# Nanobody design against an Ammoniphilus CheW-like protein

## The starting interface

The target was a CheW-like domain-containing protein from Ammoniphilus, possibly a single domain of it.

Target sequence: MEQTQSVELDQELLKIVTFQVNDEEYGTNISLVNSIEKIMEITRVPNVSEYIVGVMNLRGNVIPIVDLRKRFGLPAKEFDDETRIIVLQLKEIEVGIVVDSCSSVVDINKGDIEPPPTVSGDVDTSFILGAVKIDRRLIILLDMEETIKNV

Starting nanobody: QVQLQESGGGLVAAGGSLRLSCAASGNISNIVVMGWYRQAPGKERELVASILTVLLVHYADSVKGRFTISRDNAKNTVYLAMASLKPEDTAVYYCAAVKVRFDSNGNLLRDPYIYWGQGTQVTVSS

A model of the two together, with the target as the first chain:
């Protein structure tokens, strides 16, 4: 109930990068983001999961590229001027995710994170850390490791 | 110019386990995917498992939960741990490696190369 010991409240702020997939807004911890790139040439590789687009050369590093629409079981979308690749550092793994667009960087309070809502497509609730409302926007927070991981 | 050597096959009783290994040698730079295929008598060769990174693995539905692929980049070796083996897993298992190439400007060339091992027999008795 009430914190009677401390004059200062514990505040756990989280800075997130937000992005759009199929008109829904998602977010991930900015600490995981190495860079955000425009679409560049991606080389297909055979016999990988269907949501793997291929690999790309980013400044001398060959990194795998995941199509989030396909990962979520959503209809394919042709890449356009708004399409972005968010390059993530997940421990020792560097991976790019294709998103429809990148929206913003926002600060949230971890205490404002609510249980996950129903989302469109085949988004497994195990991918979702929760949701937060900011400025009348609903942002669905993703566990990127679980989202990328193939079982 | 890439040589793949499989090991670890053999005869095992149903419910048993085996661990396959595949070591890559030669011109191994830019191998981006390693994996295992199998071919049972009278059937087409099929993908069993593949790995790009520890998080980006793929399994055939028939082996999910029973097989685990892993890769040791320092040794250029891929492993397939097979548990709860069934007679239907009987096949020749082939290691495969996918290699990408760059042109002199650093652009990825089209059509990655696929290299194959000679295969190792796995036989699961009832």
């Amino acid at each position: 109930m009430e914190q009677t010991q401390s004059v200062e409240l514990d505040q756990e702020l989280l800075k997130i990068v937000t992005f759009q997939v199929n008109d829904e807004e998602y977010g991930t911890n900015i600490s995981l983001v190495n860079s955000i790139e425009k679409i560049m040439e991606i080389t297909r590789v055979p016999n990988v999961s269907e949501y793997i687009v291929g690999v790309m050369n980013l400044r001398g590093n060959v990194i795998p590229i995941v199509d989030l629409r396909k990962r979520f079981g959503l209809p394919a979308k042709e890449f356009d001027d708004e399409t972005r690749i968010i390059v993530l550092q997940l421990k020792e793994i560097e991976v790019g995710i294709v998103v429809d667009s990148c929206s913003s960087v926002v600060d949230i309070n971890k205490g404002d994170i609510e249980p996950p809502p129903t989302v469109s497509g085949d988004v497994d609730t195990s991918f979702i850390l929760g949701a937060v409302k900011i400025d009348r926007r609903l942002i669905i927070l993703l566990d990127m490791e679980e989202t990328i991981k193939n079982v | 110019q890439v040589q793949l050597q499989e090991s670890g096959g053999g005869l095992v009783a149903a419910g048993g386990s085996l661990r396959l290994s595949c070591a890559a040698s030669g011109n191994i730079s830019n191998i981006v995917v390693m994996g295992w295929y199998r071919q049972a008598p009278g059937k087409e060769r099929e993908l069993v498992a593949s790995i790009l990174t520890v998080l980006l693995v793929h399994y055939a539905d028939s082996v999910k939960g029973r097989f685990t692929i892993s890769r040791d980049n320092a040794k250029n070796t891929v492993y397939l741990a097979m548990a709860s083996l069934k007679p239907e897993d009987t096949a020749v298992y082939y290691c495969a490696a996918v290699k990408v190439r760059f042109d002199s400007n650093g652009n990825l060339l089209r059509d990655p190369y696929i290299y194959w091992g000679q295969g190792t027999q796995v036989t699961v008795s009832s």

Residues are numbered sequentially along each chain, without an antibody numbering scheme. All structures and binding outcomes here were computed, not measured.

The nanobody's CDR2 lay on a hydrophobic patch formed by target Ile52, Pro64, Leu90, Ile93 and Ile148, and its backbone hydrogen-bonded to target Asn150. The target loop from Pro46 to Ser49 was held by all three CDRs and by framework Tyr37 and Leu47. CDR3 also reached the target strands bearing Val55, Met56, Asn57 and Val62.

Each candidate was built from, and compared with, the working design, meaning the best one so far.

## The hydrophobic patch and its neighbouring loop

The first candidate had isoleucine in place of Val57 and leucine in place of Tyr113. The backbone of Val57 had hydrogen-bonded to target Asn150, while Tyr113 had no lasting target contact. The pair was expected to leave binding as it was, and was not kept. Ile57 only grazed target Ser49 and Asn150, Leu113 remained uninvolved, and binder His58 lost its packing on target Val48. Neither new side chain seemed to find a surface to cover.

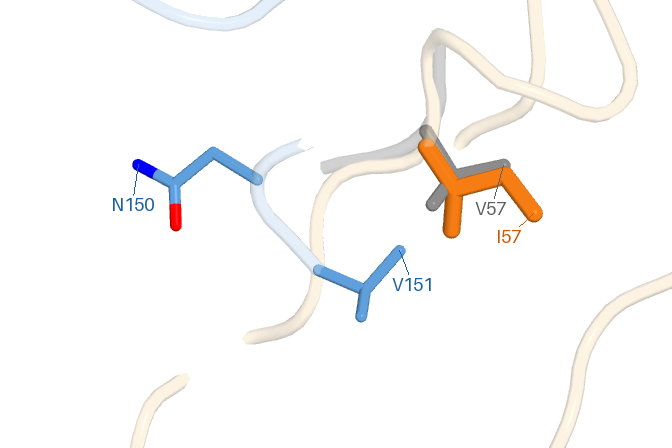
Isoleucine in place of Val57 near target Asn150 and Val151, with the old side chain gray, the new one orange and target residues blue. Dashes in these pictures mark polar contacts in a single prediction; the text follows the consensus of the predictions, so the two can differ.

Next came phenylalanine in place of Val32, which had brushed target Val45 and Val62, with threonine in place of Val57, the partner of target Asn150. The modelled complex was weaker than the working design's, and no reliable binding arrangement emerged. The ring may have crowded CDR1, but the threonine's share could not be separated out.

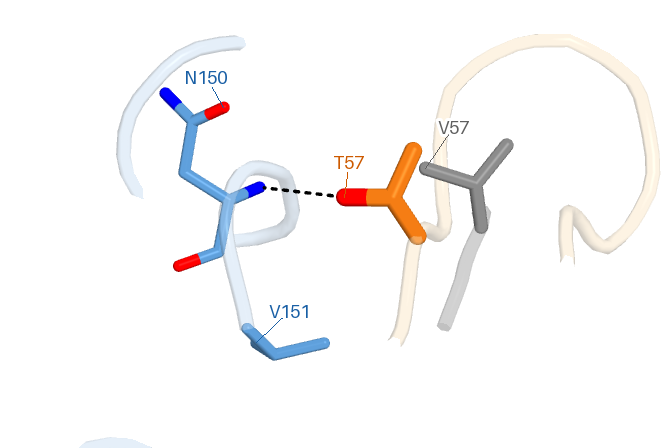
Threonine in place of Val57, shown with target Asn150 and Val151.

Another candidate had valine in place of Leu56 and tyrosine in place of Pro112. Leu56 had nestled among target Ile52, Pro64 and Ile148, whereas Pro112 had only skimmed target Arg44 and Pro46. For predicted binding, the pair was detrimental, and the nanobody's placement became uncertain. Valine might have been too short to fill the hydrophobic hollow, or tyrosine might have disturbed CDR3.

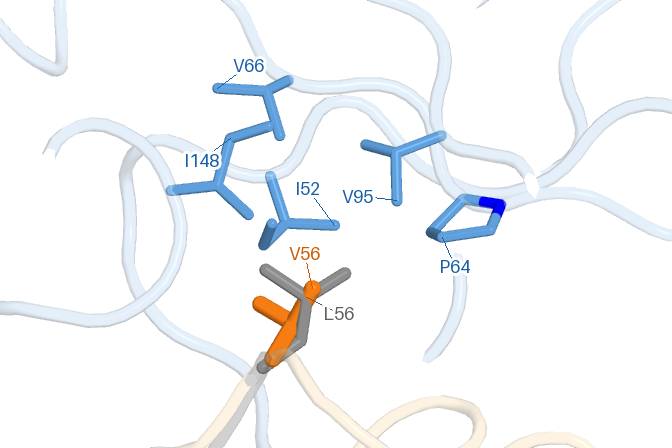
Valine in place of Leu56 among target Ile52, Pro64, Val66, Val95 and Ile148.

Glutamate in place of Val33 altered a CDR1 residue that had rested on target Val45 and Val48. This mutation was expected to weaken binding, and it yielded no dependable model of the complex. A carboxylate against two valines would probably give up water without gaining a polar partner.

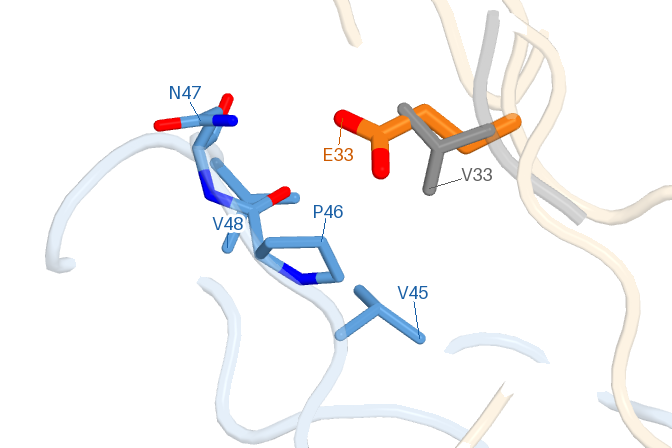
Glutamate in place of Val33 beside target Val45, Pro46, Asn47 and Val48.

Isoleucine in place of Leu52 was combined with histidine in place of Leu56. Both leucines had touched target Pro64, and Leu56 had also met target Ile52 and Ile148. The variant was predicted to bind far less tightly, with no trustworthy docked position. A polar ring plausibly suited the oily hollow poorly, though isoleucine's branching near the backbone could also have spoiled the fit.

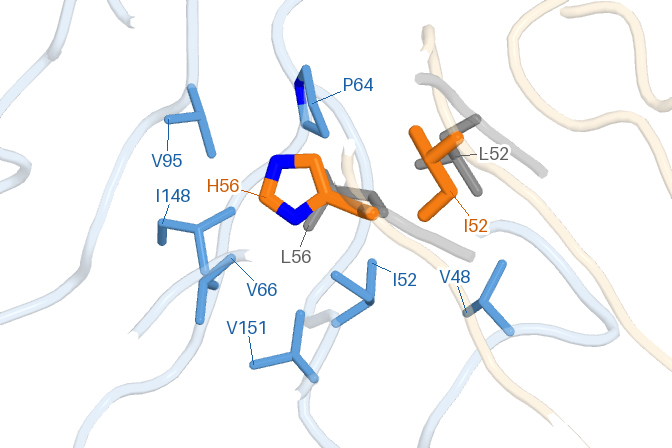
Histidine in place of Leu56 and isoleucine in place of Leu52, with target residues including Val48, Ile52, Pro64 and Ile148.

The next candidate had tryptophan in place of Ser50 and proline in place of Leu55. Ser50 had hydrogen-bonded to the backbone of target Asn47. Leu55 had leaned on target Leu90 and shared a backbone hydrogen bond with target Asn150. In the computed comparison the pair was strongly detrimental, leaving the binding mode unresolved. Proline lacks an amide hydrogen and restricts the backbone, so it may have distorted CDR2; the bulky tryptophan could have contributed too.

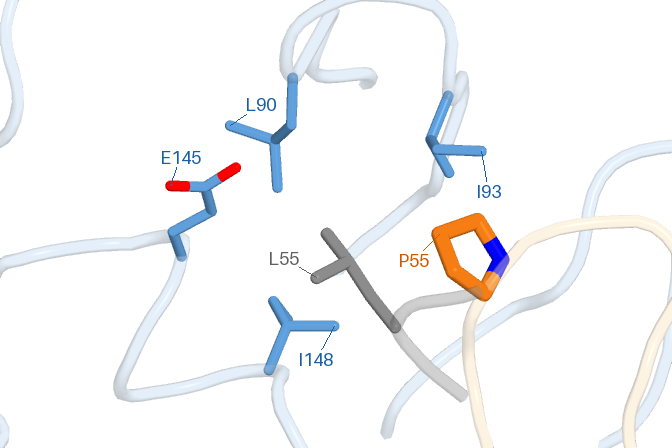
Proline in place of Leu55, overlaid on the earlier design's pose, with target Leu90, Ile93, Glu145 and Ile148.

## Val57 and the CDR3 turn

Tyrosine in place of Val57 and leucine in place of Gly106 changed residues whose backbones had hydrogen-bonded to target Asn150 and Asn57, respectively. Binding was expected to stay about the same, so the working design stood. Both bonds survived, and Tyr57 added packing and a further hydrogen bond with target Asn150. Binder Val32 gained target Val55, but Leu52 lost target Pro64, and His58 lost both its packing on target Val48 and its hydrogen bond to target Ser49. The gains and losses apparently cancelled.

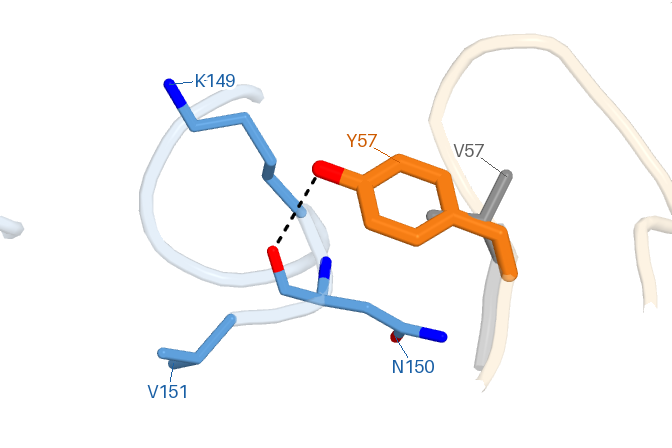
Tyrosine in place of Val57 beside target Lys149, Asn150 and Val151.

Isoleucine in place of Val57, the partner of target Asn150, returned alongside glycine in place of Ser104, which had no persistent target contact. The modelled complex was about as tight as the working design's, and the pair was dropped. Ile57 again brushed target Ser49 and Asn150, and binder His58 again lost target Val48. Gly104 made no steady contact, suggesting that this position had little say in the interface.

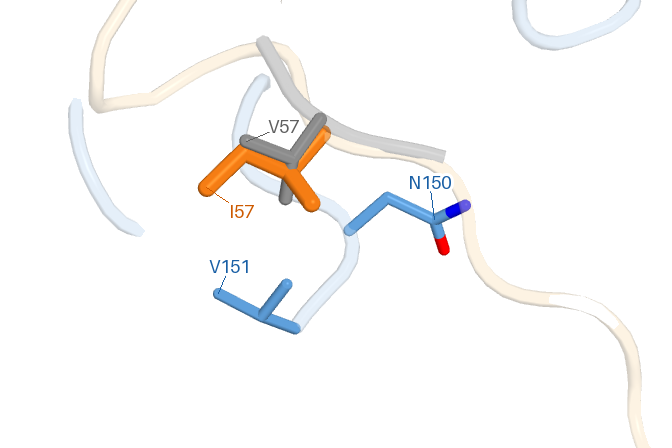
Isoleucine in place of Val57, shown with target Asn150 and Val151.

## Around position 52 of CDR2

One candidate had threonine in place of Leu52, which had sat on target Pro64, and phenylalanine in place of Ile114, which had sat on target Pro46. For predicted binding, the combination was strongly detrimental, and the complex could not be modelled with confidence. Threonine may have been too short and polar for the patch, or phenylalanine too bulky beside the loop.

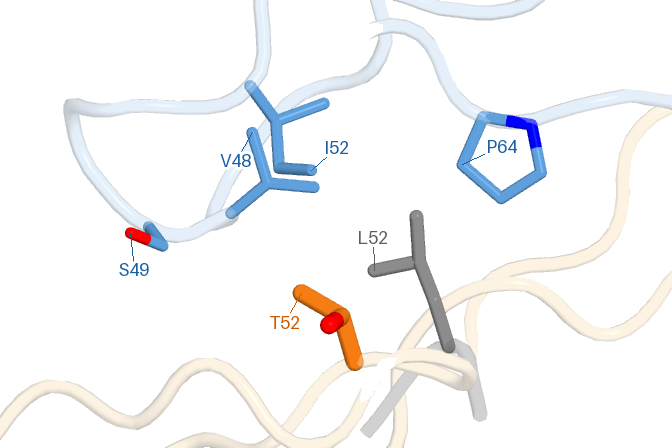
Threonine in place of Leu52 near target Val48, Ser49, Ile52 and Pro64.

Methionine in place of Leu52 came with serine in place of Thr53. The old residues had touched target Pro64 and Ile93, respectively. The pair was expected to improve binding, and it became the working design. Met52 kept target Pro64 and reached target Val48 and Ile52, while Ser53 stayed on target Ile93. Binder Val32 gained target Val55 and Leu55 gained target Ile148, although Val33 lost target Val45. A flexible, unbranched side chain may have spread over the patch better, but methionine was never tested without the serine.

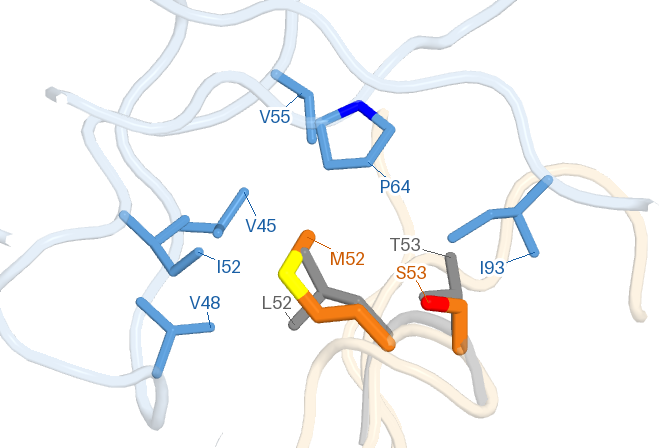
Methionine in place of Leu52 and serine in place of Thr53, with target Val45, Val48, Ile52, Val55, Pro64 and Ile93.

On that background, tyrosine in place of Ser50 changed the residue bonded to the backbone of target Asn47. The variant was predicted to bind about as tightly, and was not adopted. Tyr50 lay against target Val48 and Ile52 and hydrogen-bonded to target Ser49, including its backbone. Binder Val32 gained target Val45, but Leu47 lost target Asn47, and Met52 lost target Val48 and Pro64. The ring seemed to compete with methionine for one surface. Its tolerance here hinted that bulk alone did not explain the earlier tryptophan and proline result.

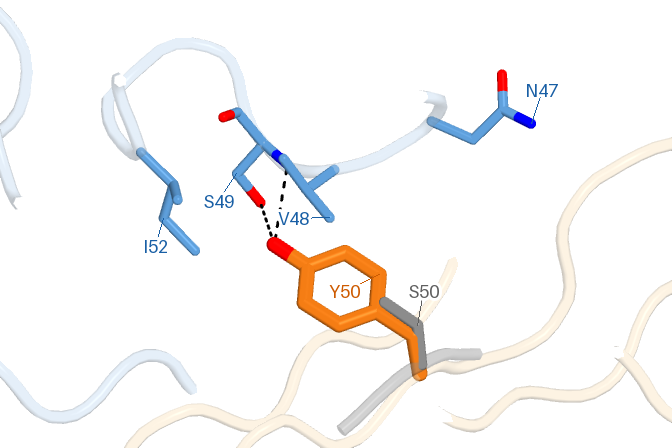
Tyrosine in place of Ser50 beside target Asn47, Val48, Ser49 and Ile52.

## CDR3 and the flanks of CDR2

Proline in place of Arg110 changed a CDR3 residue that formed a salt bridge with target Glu41 in the working design. For predicted binding, the mutation was beneficial, and it was carried forward. Pro110 only grazed target Thr43, but binder Pro112 now settled on target Val45. Proline may have steadied the loop in a useful shape, outweighing a salt bridge that was probably exposed to water.

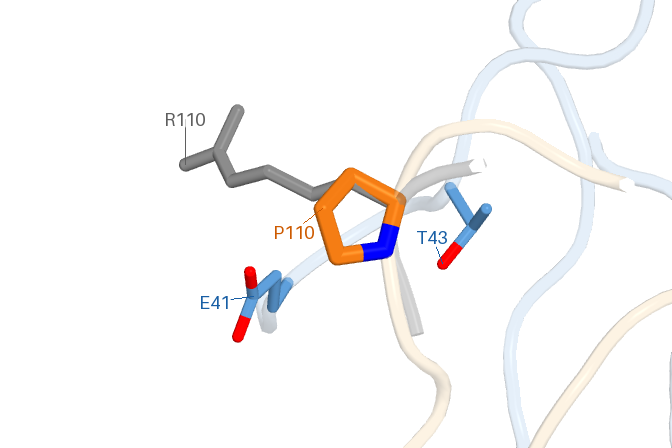
Proline in place of Arg110 near target Glu41 and Thr43.

Asparagine in place of Ser53 was paired with leucine in place of His58. Ser53 had touched target Ile93, and His58 had both rested on and hydrogen-bonded to target Ser49. The pair was expected to improve binding, and it joined the working design. Asn53 remained on target Ile93, while Leu58 gave up the hydrogen bond and covered target Val48 as well as Ser49. Added nonpolar contact was a plausible cause, although neither mutation was tested alone.

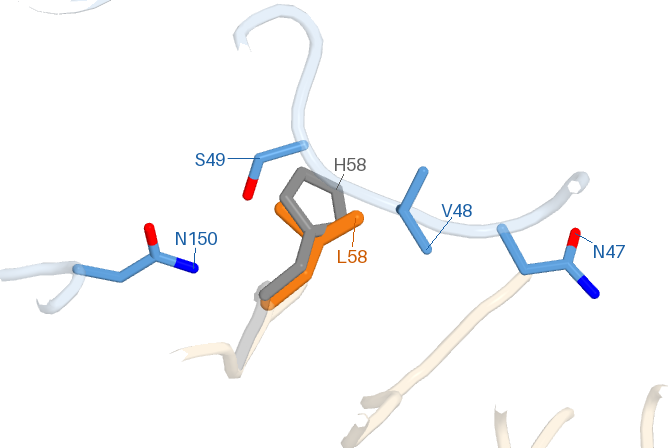
Leucine in place of His58, with target Asn47, Val48, Ser49 and Asn150.

Glutamine in place of Lys99 altered a CDR3 residue with no regular target contact. The modelled complex was about as tight as before, and lysine was retained. Gln99 did not engage the target either, which probably explained why losing the charge mattered little.

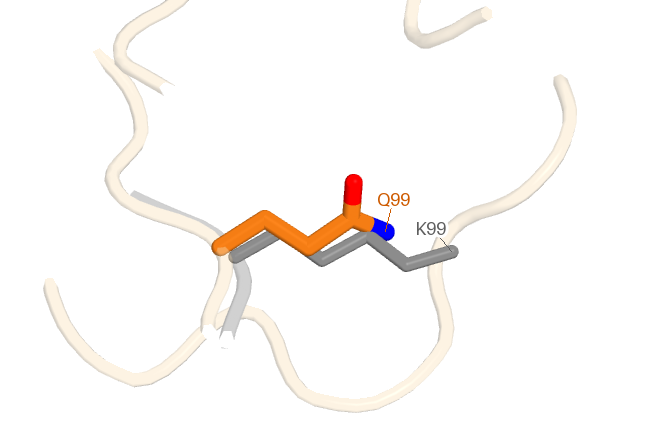
Glutamine in place of Lys99, with no target residue near enough to draw.

Glutamate in place of Val54 came with valine in place of Pro112. The old residues had packed on target Ile93 and Val45, respectively. For predicted binding, the pair was neutral, and it was not kept. Glu54 still touched target Ile93, and Val112 shifted to target Pro46. Unlike position 33, position 54 may have let the charge point toward water.

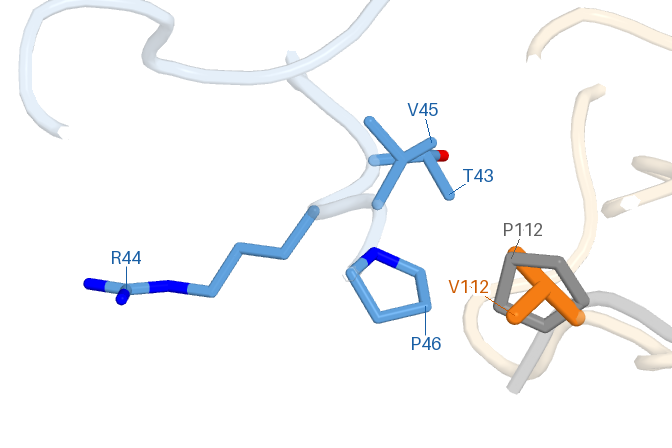
Valine in place of Pro112 beside target Thr43, Arg44, Val45 and Pro46.

## The final design

The best design overall carried Met52, Asn53, Leu58 and Pro110. It was predicted to bind far better than the starting nanobody, and its interface was modelled with confidence.

Final nanobody: QVQLQESGGGLVAAGGSLRLSCAASGNISNIVVMGWYRQAPGKERELVASIMNVLLVLYADSVKGRFTISRDNAKNTVYLAMASLKPEDTAVYYCAAVKVRFDSNGNLLPDPYIYWGQGTQVTVSS

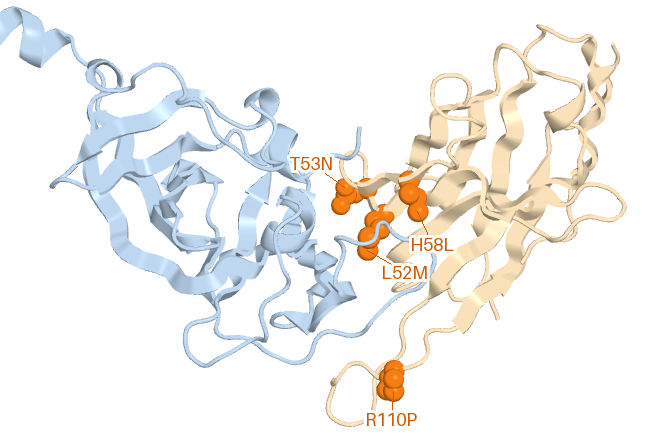
The final complex, with the target pale blue, the binder pale orange and side chains that differ from the start as orange spheres.

## What this target wants from a binder

The predictions favored nonpolar side chains over target Val45, Val48, Ile52, Pro64 and Ile148, supplied by binder Val33, Met52, Leu56 and Leu58. Binder Leu55 covered target Leu90 and Ile93, and the CDR2 backbone bonded to target Asn150. Binder Tyr37 and Ser50 gave target Asn47 polar partners. In CDR3, the favored design kept Phe102 and Leu108 on the target strands, Val98 and Ile114 on target Pro46, and proline at position 110 even at the cost of a salt bridge.

The clearest thing to avoid was glutamate at binder position 33. The predictions also disfavored isoleucine or threonine at 52, valine or histidine at 56, proline at 55, and aromatic rings at 32, 112 and 114, though each was seen only alongside another mutation. Binder position 53 accepted small polar residues, and positions 54, 57, 99, 104, 106 and 113 tolerated some changes without a predicted gain.